Mutating a minibinder against a bacterial CopG family transcriptional regulator

The target was a CopG family transcriptional regulator, or possibly one domain of it: MAKKVTISIPDMLHEKLETWRESFNLSKMFQDAVVEAIQRKEEFQKRIREDLDLGQIIERLRSEKMQSETNSLEAGKNDGIRWAKTAHYDDLQYALHWSDLENAAKDSILGHYFTTNASLSRLLQSNTYCDPKYALSYLNGWKQGVEQFWEEIREKL

The starting binder was a helical protein of 65 residues: SNESARVKKLLLSFIYAMIKKILKREFGGEMSDEEIEEETQEYMKIAEQMNEDQLMALLKRLMNQ

The predicted pose of the binder on its target:
């Protein structure tokens, strides 16, 4: 069932409209304008909702990235401690004075360990989920772990 | 950036290690260690011109050899 809508217009517009009354379907023109306005509102609301959903996804991924960096540092530390517990004394001293992390894989003493290390290999071969800078965080952690082990035992030697 | 340069250098160190490992495995009976090093360095001249994304893709392929 159709409903009627009444609107007020300025007198000058009304006069001009009466001149051209037979040329216009005012009911259809009004309906078309209102439909278009409603459609624009609905499209705007849809775009805002989609932008909010994307924002939530980005926020989650940023949080997971931060956790991955922390996890990489801790994994490195645990591996460094584990390595240090079984390292030859000379290798331990070498690692304590070693700081050329960017050349880890080609290091004459440590390179074999790093190139066969599963954790580090995964970080460097990762798809779009991991950033290769997490490998530097791992190596920083590894160095910290070796240093931590040394600090715990050095007074007993 | 400094971190980006460090990451690229780390990637190159792994690419070097993988190329050298592959050459030793495939040609160790035919090539001396010095010849393997020279060939590896020729490949590294190419790799050093690549960007981070290209280096990651290359490393992934080499590690799956």
């Amino acid at each position: 069932m159709a409903k009627k809508v009444t609107i007020s217009i300025p007198d000058m517009l009304h006069e001009k409209l009466e001149t051209w009354r037979e040329s216009f379907n005012l009911s259809k023109m009004f309906q078309d304008a209102v439909v278009e306005a409603i459609q624009r509102k609905e499209e705007f609301q849809k775009r805002i909702r989609e932008d909010l959903d994307l924002g939530q996804i980005i926020e989650r991924l940023r949080s997971e990235k931060m956790q991955s960096e922390t996890n990489s540092l801790e994994a490195g530390k645990n591996d460094g401690i584990r390595w240090a517990k079984t390292a030859h004394y000379d290798d331990l001293q070498y690692a304590l004075h070693w700081s050329d992390l960017e050349n880890a894989a080609k290091d004459s003493i440590l390179g074999h360990y790093f190139t066969t290390n599963a954790s580090l290999s995964r970080l460097l071969q990762s798809n779009t989920y991991c950033d290769p800078k997490y490998a530097l965080s791992y190596l920083n952690g590894w160095k910290q772990g070796v240093e931590q082990f040394w600090e715990e035992i050095r007074e007993k030697l | 950036s400094n971190e980006s340069a460090r990451v690229k250098k780390l990637l190159l160190s792994f690419i070097y290690a993988m190329i050298k490992k592959i050459l030793k495995r495939e040609f160790g009976g035919e090539m001396s260690d010095e010849e393997i090093e020279e060939e590896t360095q020729e490949y590294m001249k190419i790799a050093e011109q690549m960007n981070e994304d290209q280096l990651m893709a290359l490393l992934k392929r080499l590690m799956n050899q």

The site was a mostly helical surface of the target, where Phe114, Leu120, Leu124, Pro132, Leu136 and Leu139 offered hydrophobic packing and Glu102 and Lys106 supplied charge. The binder laid helix 1 across it through Val7, Leu10 and Phe14, with Arg6 forming a salt bridge to target Glu102. Its helix 3 contributed Met56 and Met63. All structures and outcomes here were computed, and no binding was measured. Each variant was made from the best binder so far, called the reference.

1. Ala57Pro changed a helix 3 residue that had no persistent contact with the target. The predicted interface was more stable, and this variant became the reference. The proline made no lasting contact either, but the binder shifted on the target. Proline restricts the backbone and lacks an amide hydrogen, so it may have acted by reshaping the helix.

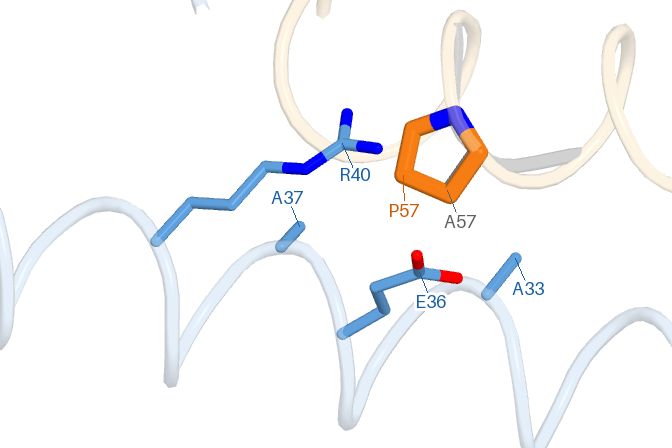
Ala57Pro is shown with the old side chain in gray, the new one in orange, and target Ala33, Glu36, Ala37 and Arg40 in blue. Each close-up shows one of several predicted models, with close polar atoms joined by dashes; the text follows the consensus of the predictions, so the two can differ.

2. Val7Trp and Met18Leu came together in helix 1, where Val7 had rested against target Pro132, Lys133 and Leu136, and Met18 against target Thr115. The complex was predicted to form far less readily, and the binder could not be placed reliably. Tryptophan may have been too bulky for the valine's niche, but neither mutation was tested alone.

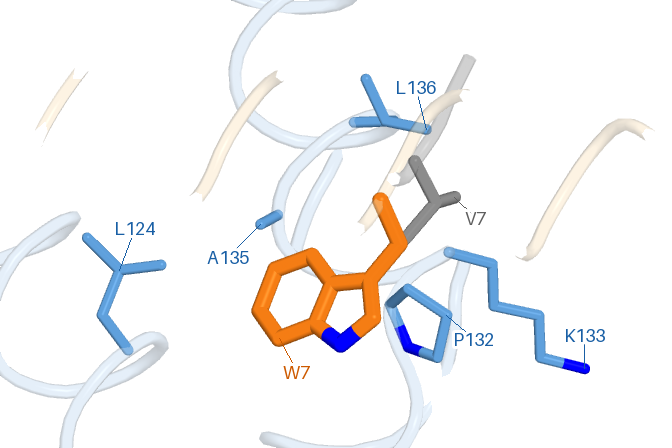
Val7Trp is shown with target Leu124, Pro132, Lys133, Ala135 and Leu136.

3. Leu10Ile altered a residue that touched target Glu102, Ala135, Leu136 and Leu139 and shared a backbone hydrogen bond with Glu102. The mutation severely compromised predicted affinity, leaving no convincing binding mode. Isoleucine branches closer to the backbone than leucine, which may have been awkward in this particular sequence and pose.

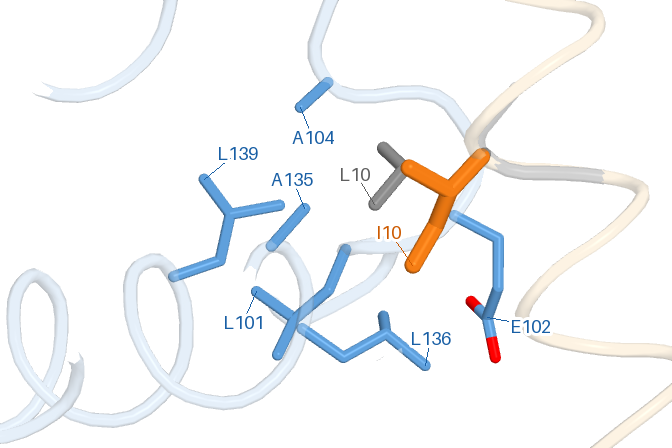
Leu10Ile is shown among target Glu102, Ala135, Leu136 and Leu139.

4. Arg61Lys exchanged basic residues at a helix 3 position with no regular target partner. The variant performed about on a par with the reference in the prediction and was not kept. Lys61 also stayed free, which probably explains the indifference, although binder Lys60 gained a hydrogen bond to the backbone of target Ser126.

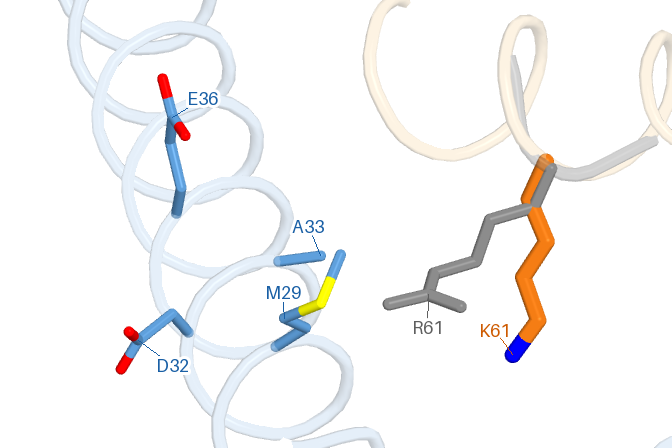
Arg61Lys is shown with target Met29, Asp32, Ala33 and Glu36.

5. Leu58Phe enlarged another helix 3 residue that made no consistent target contact. It was expected to weaken the complex greatly, and no dependable pose emerged. Interface contacts did not explain this; perhaps the ring disturbed the packing of the binder's own helices.

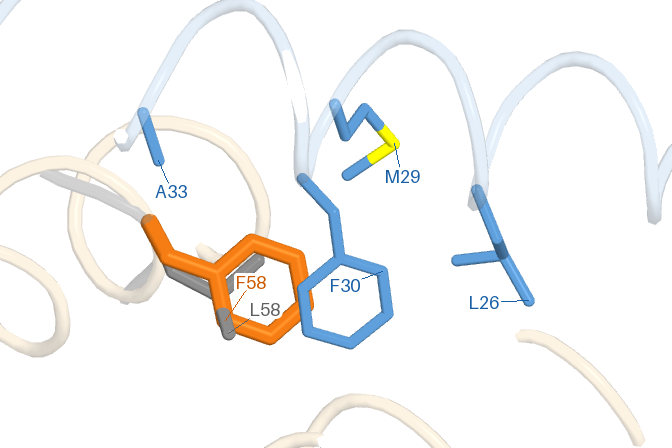
Leu58Phe is shown with target Leu26, Met29, Phe30 and Ala33.

6. Phe14Asn was paired with Leu58Ala. Phe14 had sat among target Ala105, Phe114, Thr115, Leu120 and Leu124, whereas Leu58 lacked a steady partner. The computed verdict on binding was a large loss, with the binder's position uncertain. A small polar amide would be a poor match for that hydrophobic patch, though trimming Leu58 may also have mattered.

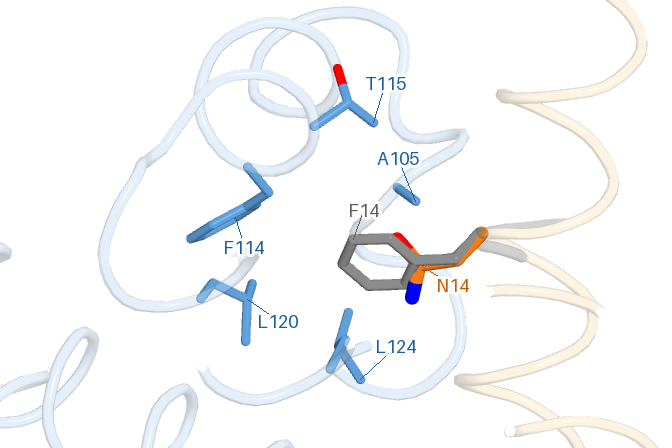
Phe14Asn is shown among target Ala105, Phe114, Thr115, Leu120 and Leu124.

7. Lys45Tyr and Met63Gln changed a helix 2 residue outside the interface and a methionine lying against target Ser121 and Gln125. The modelled interface was far less stable and had no trustworthy arrangement. Losing methionine's nonpolar packing was one possible cause, inseparable from any effect of the tyrosine.

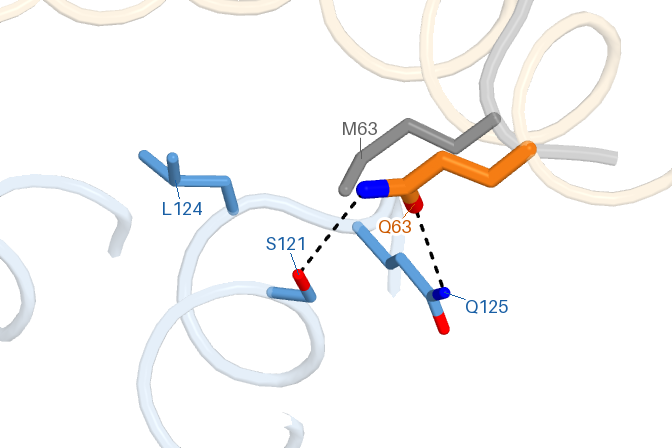
Met63Gln is shown with target Ser121, Leu124 and Gln125.

8. Leu10Ile returned alongside Glu52Ser. Leu10 had contacted target Glu102, Ala135, Leu136 and Leu139, while Glu52 in helix 3 only grazed target Pro132. The complex was predicted to form more readily, and both mutations entered the reference. Ile10 kept the leucine's neighbours without its backbone hydrogen bond, and Ser52 settled against Pro132. The pose shifted, bringing binder Glu3, Phe27 and Tyr43 onto target Leu136, Arg40 and Phe44, respectively. Only Glu52Ser separated this from variant 3, so the small, neutral serine probably allowed a seating that accommodated isoleucine. Whether the isoleucine itself helped remained unknown.

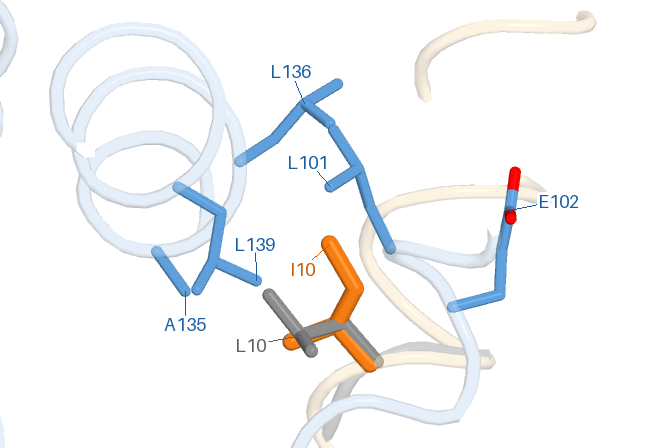
Leu10Ile is shown with target Leu101, Glu102, Ala135, Leu136 and Leu139.

9. Arg61Lys was tried on the new reference, where Arg61 lay against target Asp51 and formed a salt bridge with it. The mutation sharply reduced predicted affinity, and the binder found no reliable placement. Lysine kept the charge but presumably lacked the reach and hydrogen-bonding geometry of arginine, which had not been needed in variant 4.

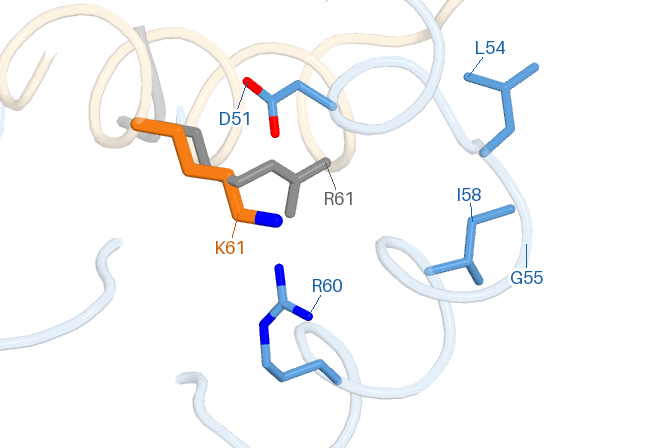
Arg61Lys is shown with target Asp51, Leu54, Gly55, Ile58 and Arg60.

10. Asp53Leu replaced a helix 3 residue that lightly brushed target Gln56 and Pro132. In the prediction, this form performed far worse than the reference. Leu53 packed against Pro132, but binder Met50 lost target Leu52, and binder Arg61 lost its packing and salt bridge with target Asp51. The local hydrophobic gain apparently cost more useful interactions elsewhere.

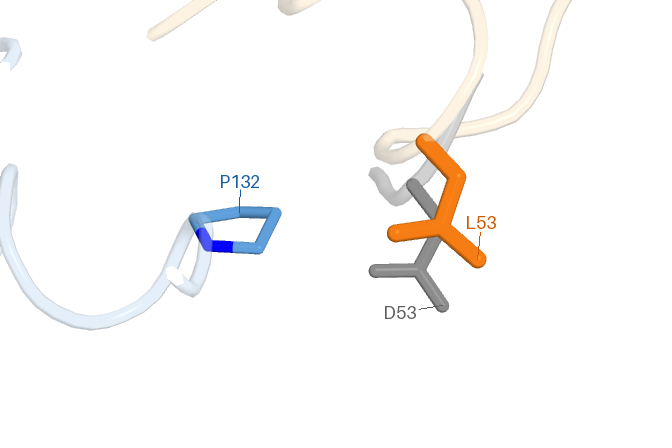
Asp53Leu is shown beside target Pro132.

11. Glu42Gly removed a helix 2 side chain with no sustained target contact. It was expected to strengthen the complex and was carried into the reference. Gly42 had no steady partner either, while a change of pose parted binder Phe27 from target Arg40 and binder Tyr43 from target Phe44 and Gln45. These contacts did not explain the gain; added flexibility may have let the other helices sit better.

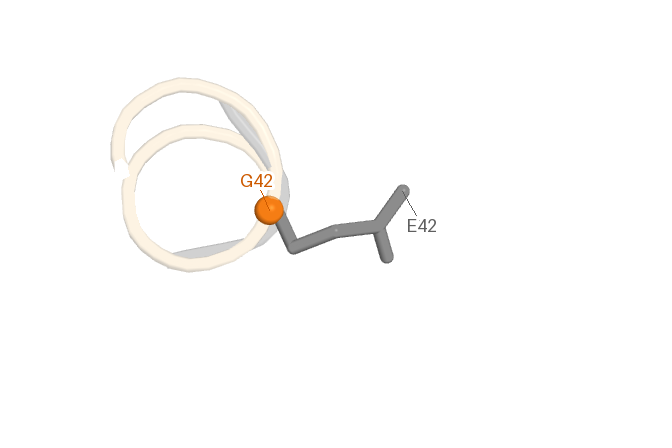
Glu42Gly is shown with no target residue close enough to draw.

12. Leu11Ile and Tyr16Phe were combined in helix 1. Leu11 had skimmed target Pro132 and Ala135, and Tyr16 had leaned on target Lys106. The binding prediction was a large loss. Ile11 packed against Pro132 and Phe16 retained Lys106 in a shifted pose, so the contacts offered no clear cause and singled out neither mutation.

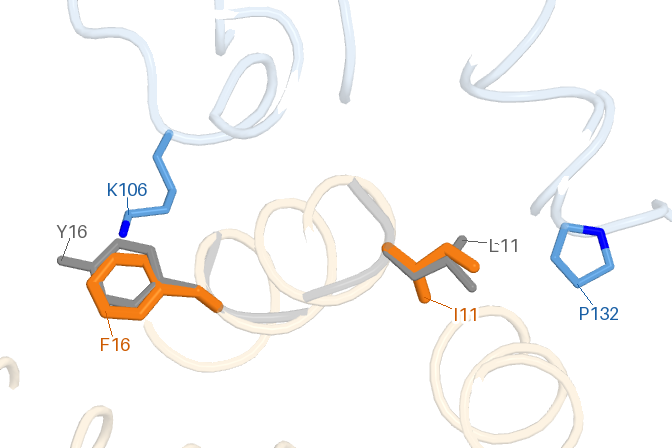
Tyr16Phe and Leu11Ile are shown with target Lys106 and Pro132.

13. Ala17Leu enlarged a helix 1 residue that rested on target Ala105. The computed interface was much less stable, with no well-defined pose. Facing alanines let helices approach closely, and leucine probably did not fit between them.

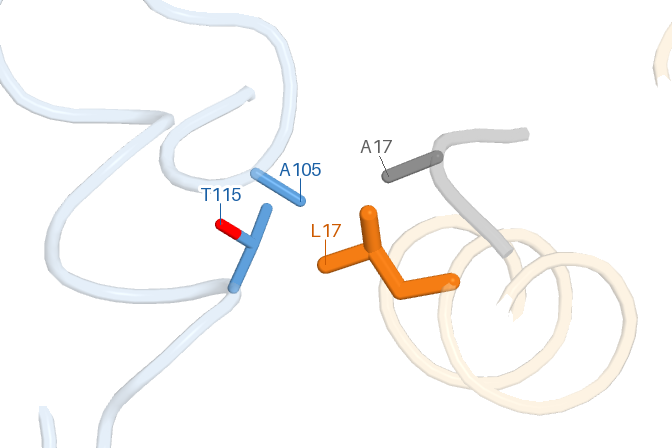
Ala17Leu is shown with target Ala105 and Thr115.

14. Leu59Asp changed a helix 3 residue in contact with target Leu124. The complex was predicted to form much less readily, and no credible placement remained. The likely cost was putting a carboxylate against a hydrophobic side chain that could not compensate for its lost water.

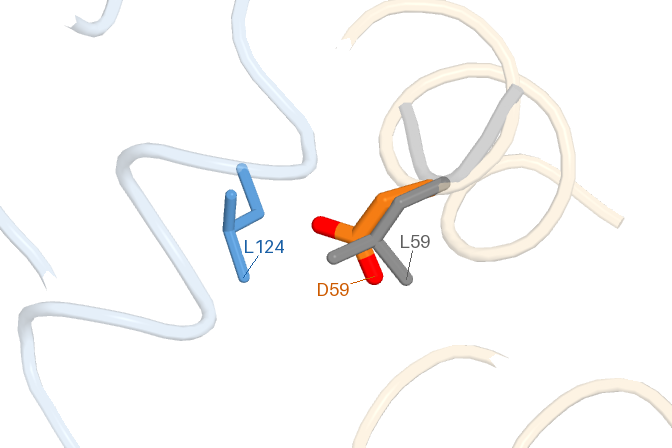
Leu59Asp is shown beside target Leu124.

15. Asp53Glu came with Lys60Gly. Asp53 had scarcely reached target Pro132, while Lys60 lay against target Leu124 and hydrogen-bonded to the backbone of target Leu123, Ser126 and Thr128. The pair greatly lowered modelled affinity. Glu53 stayed marginal, and Gly60 lost the hydrogen bonds and most of the packing. As the binder moved, its Ile22 and Leu23 met target Phe44, and its Glu26 gained a backbone hydrogen bond to target Arg40. Losing the lysine seemed the likelier cause, though this variant did not isolate it.

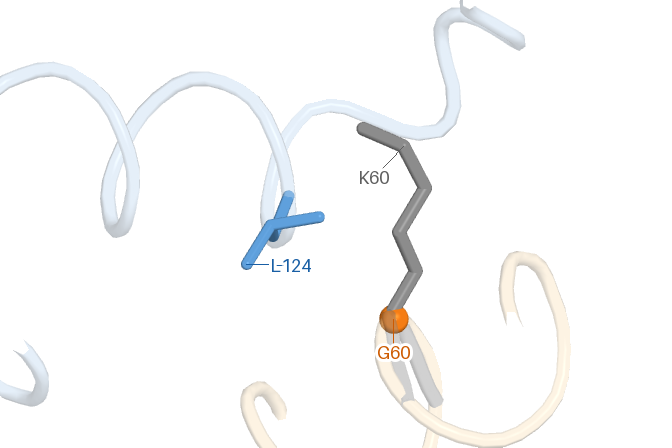
Lys60Gly is shown beside target Leu124.

16. Arg6His was combined with Lys60His. Arg6 had touched target Leu136 and formed the salt bridge with target Glu102, while Lys60 engaged the target stretch from Leu123 to Thr128. This form was predicted to perform far worse than the reference. In an altered pose, His6 kept its neighbours but traded the salt bridge for a hydrogen bond. His60 touched target Gln125 and Thr128 and bonded to the Gln125 backbone, and binder Met63 gained a backbone hydrogen bond to that glutamine. Shorter and mostly neutral, histidine may have been an inadequate substitute at either position or both.

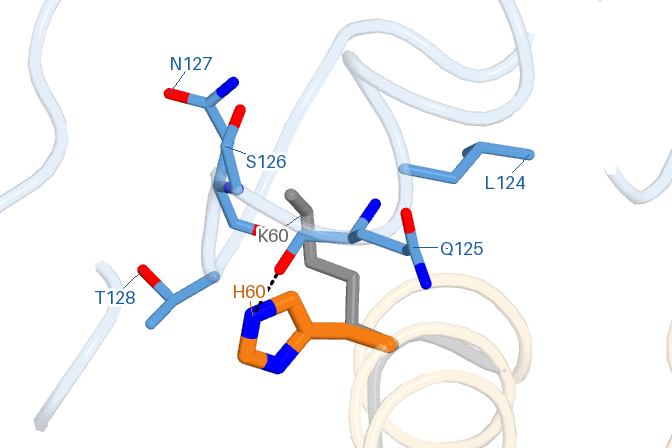
Lys60His is shown with target Leu124, Gln125, Ser126, Asn127 and Thr128.

17. Lys60Ser changed only the lysine that contacted target Leu123, Leu124, Ser126 and Thr128. It was expected to weaken the complex severely. Ser60 hydrogen-bonded to the backbone of Leu124 and Ser126 but lost the packing. The pose shifted, with binder Ile22 reaching target Phe44 and binder Glu26 and Phe27 reaching target Arg40. Consistent with the glycine and histidine variants, position 60 appeared to need both a long aliphatic stem and a charged tip for backbone carbonyls.

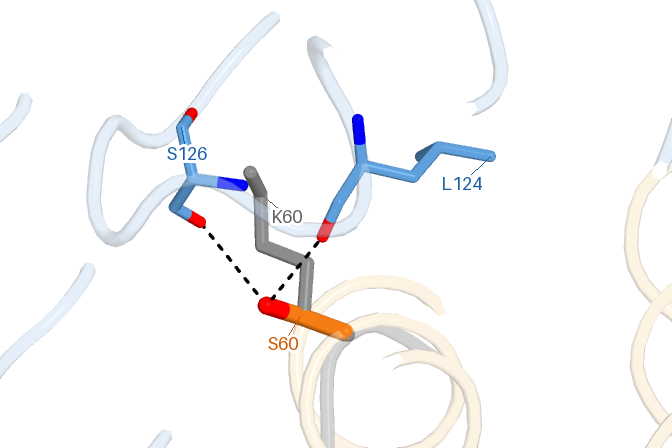
Lys60Ser is shown with target Leu124 and Ser126.

The best design was variant 11, which carried Leu10Ile, Glu42Gly, Glu52Ser and Ala57Pro and was predicted to bind far better than the start, with a confidently modelled interface: SNESARVKKILLSFIYAMIKKILKREFGGEMSDEEIEEETQGYMKIAEQMNSDQLMPLLKRLMNQ

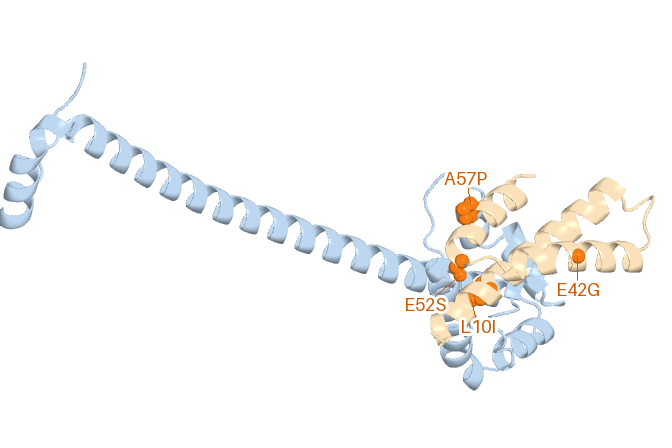
The final complex is shown with the target in pale blue, the binder in pale orange, and side chains that differ from the start as orange spheres.

For this target, the predictions favored a closely fitted hydrophobic face on binder helix 1: compact Val7 against target Pro132 and Leu136, an aliphatic residue at 10 against target Leu136 and Leu139, aromatic Phe14 by target Phe114, Leu120 and Leu124, and small Ala17 opposite target Ala105. Binder Arg6 and Ser13 added polar contacts to target Glu102. On helix 3, they favored small Ser52 beside target Pro132, nonpolar Met56, Leu59 and Met63 around target Leu124, and Lys60 reaching the adjoining target backbone. Single mutations supported the preferences at 17, 59 and 60 most directly, while the others rested largely on contacts or paired mutations.

The predictions argued against bulk at binder position 17, phenylalanine at 58, leucine at 53, an acid at 59 and shorter residues at 60. They favored keeping Pro57 and Gly42, although neither held a target contact. They also discouraged assuming that a conservative swap was safe, since the effects of Leu10Ile and Arg61Lys depended on the rest of the binder and how it sat on the target.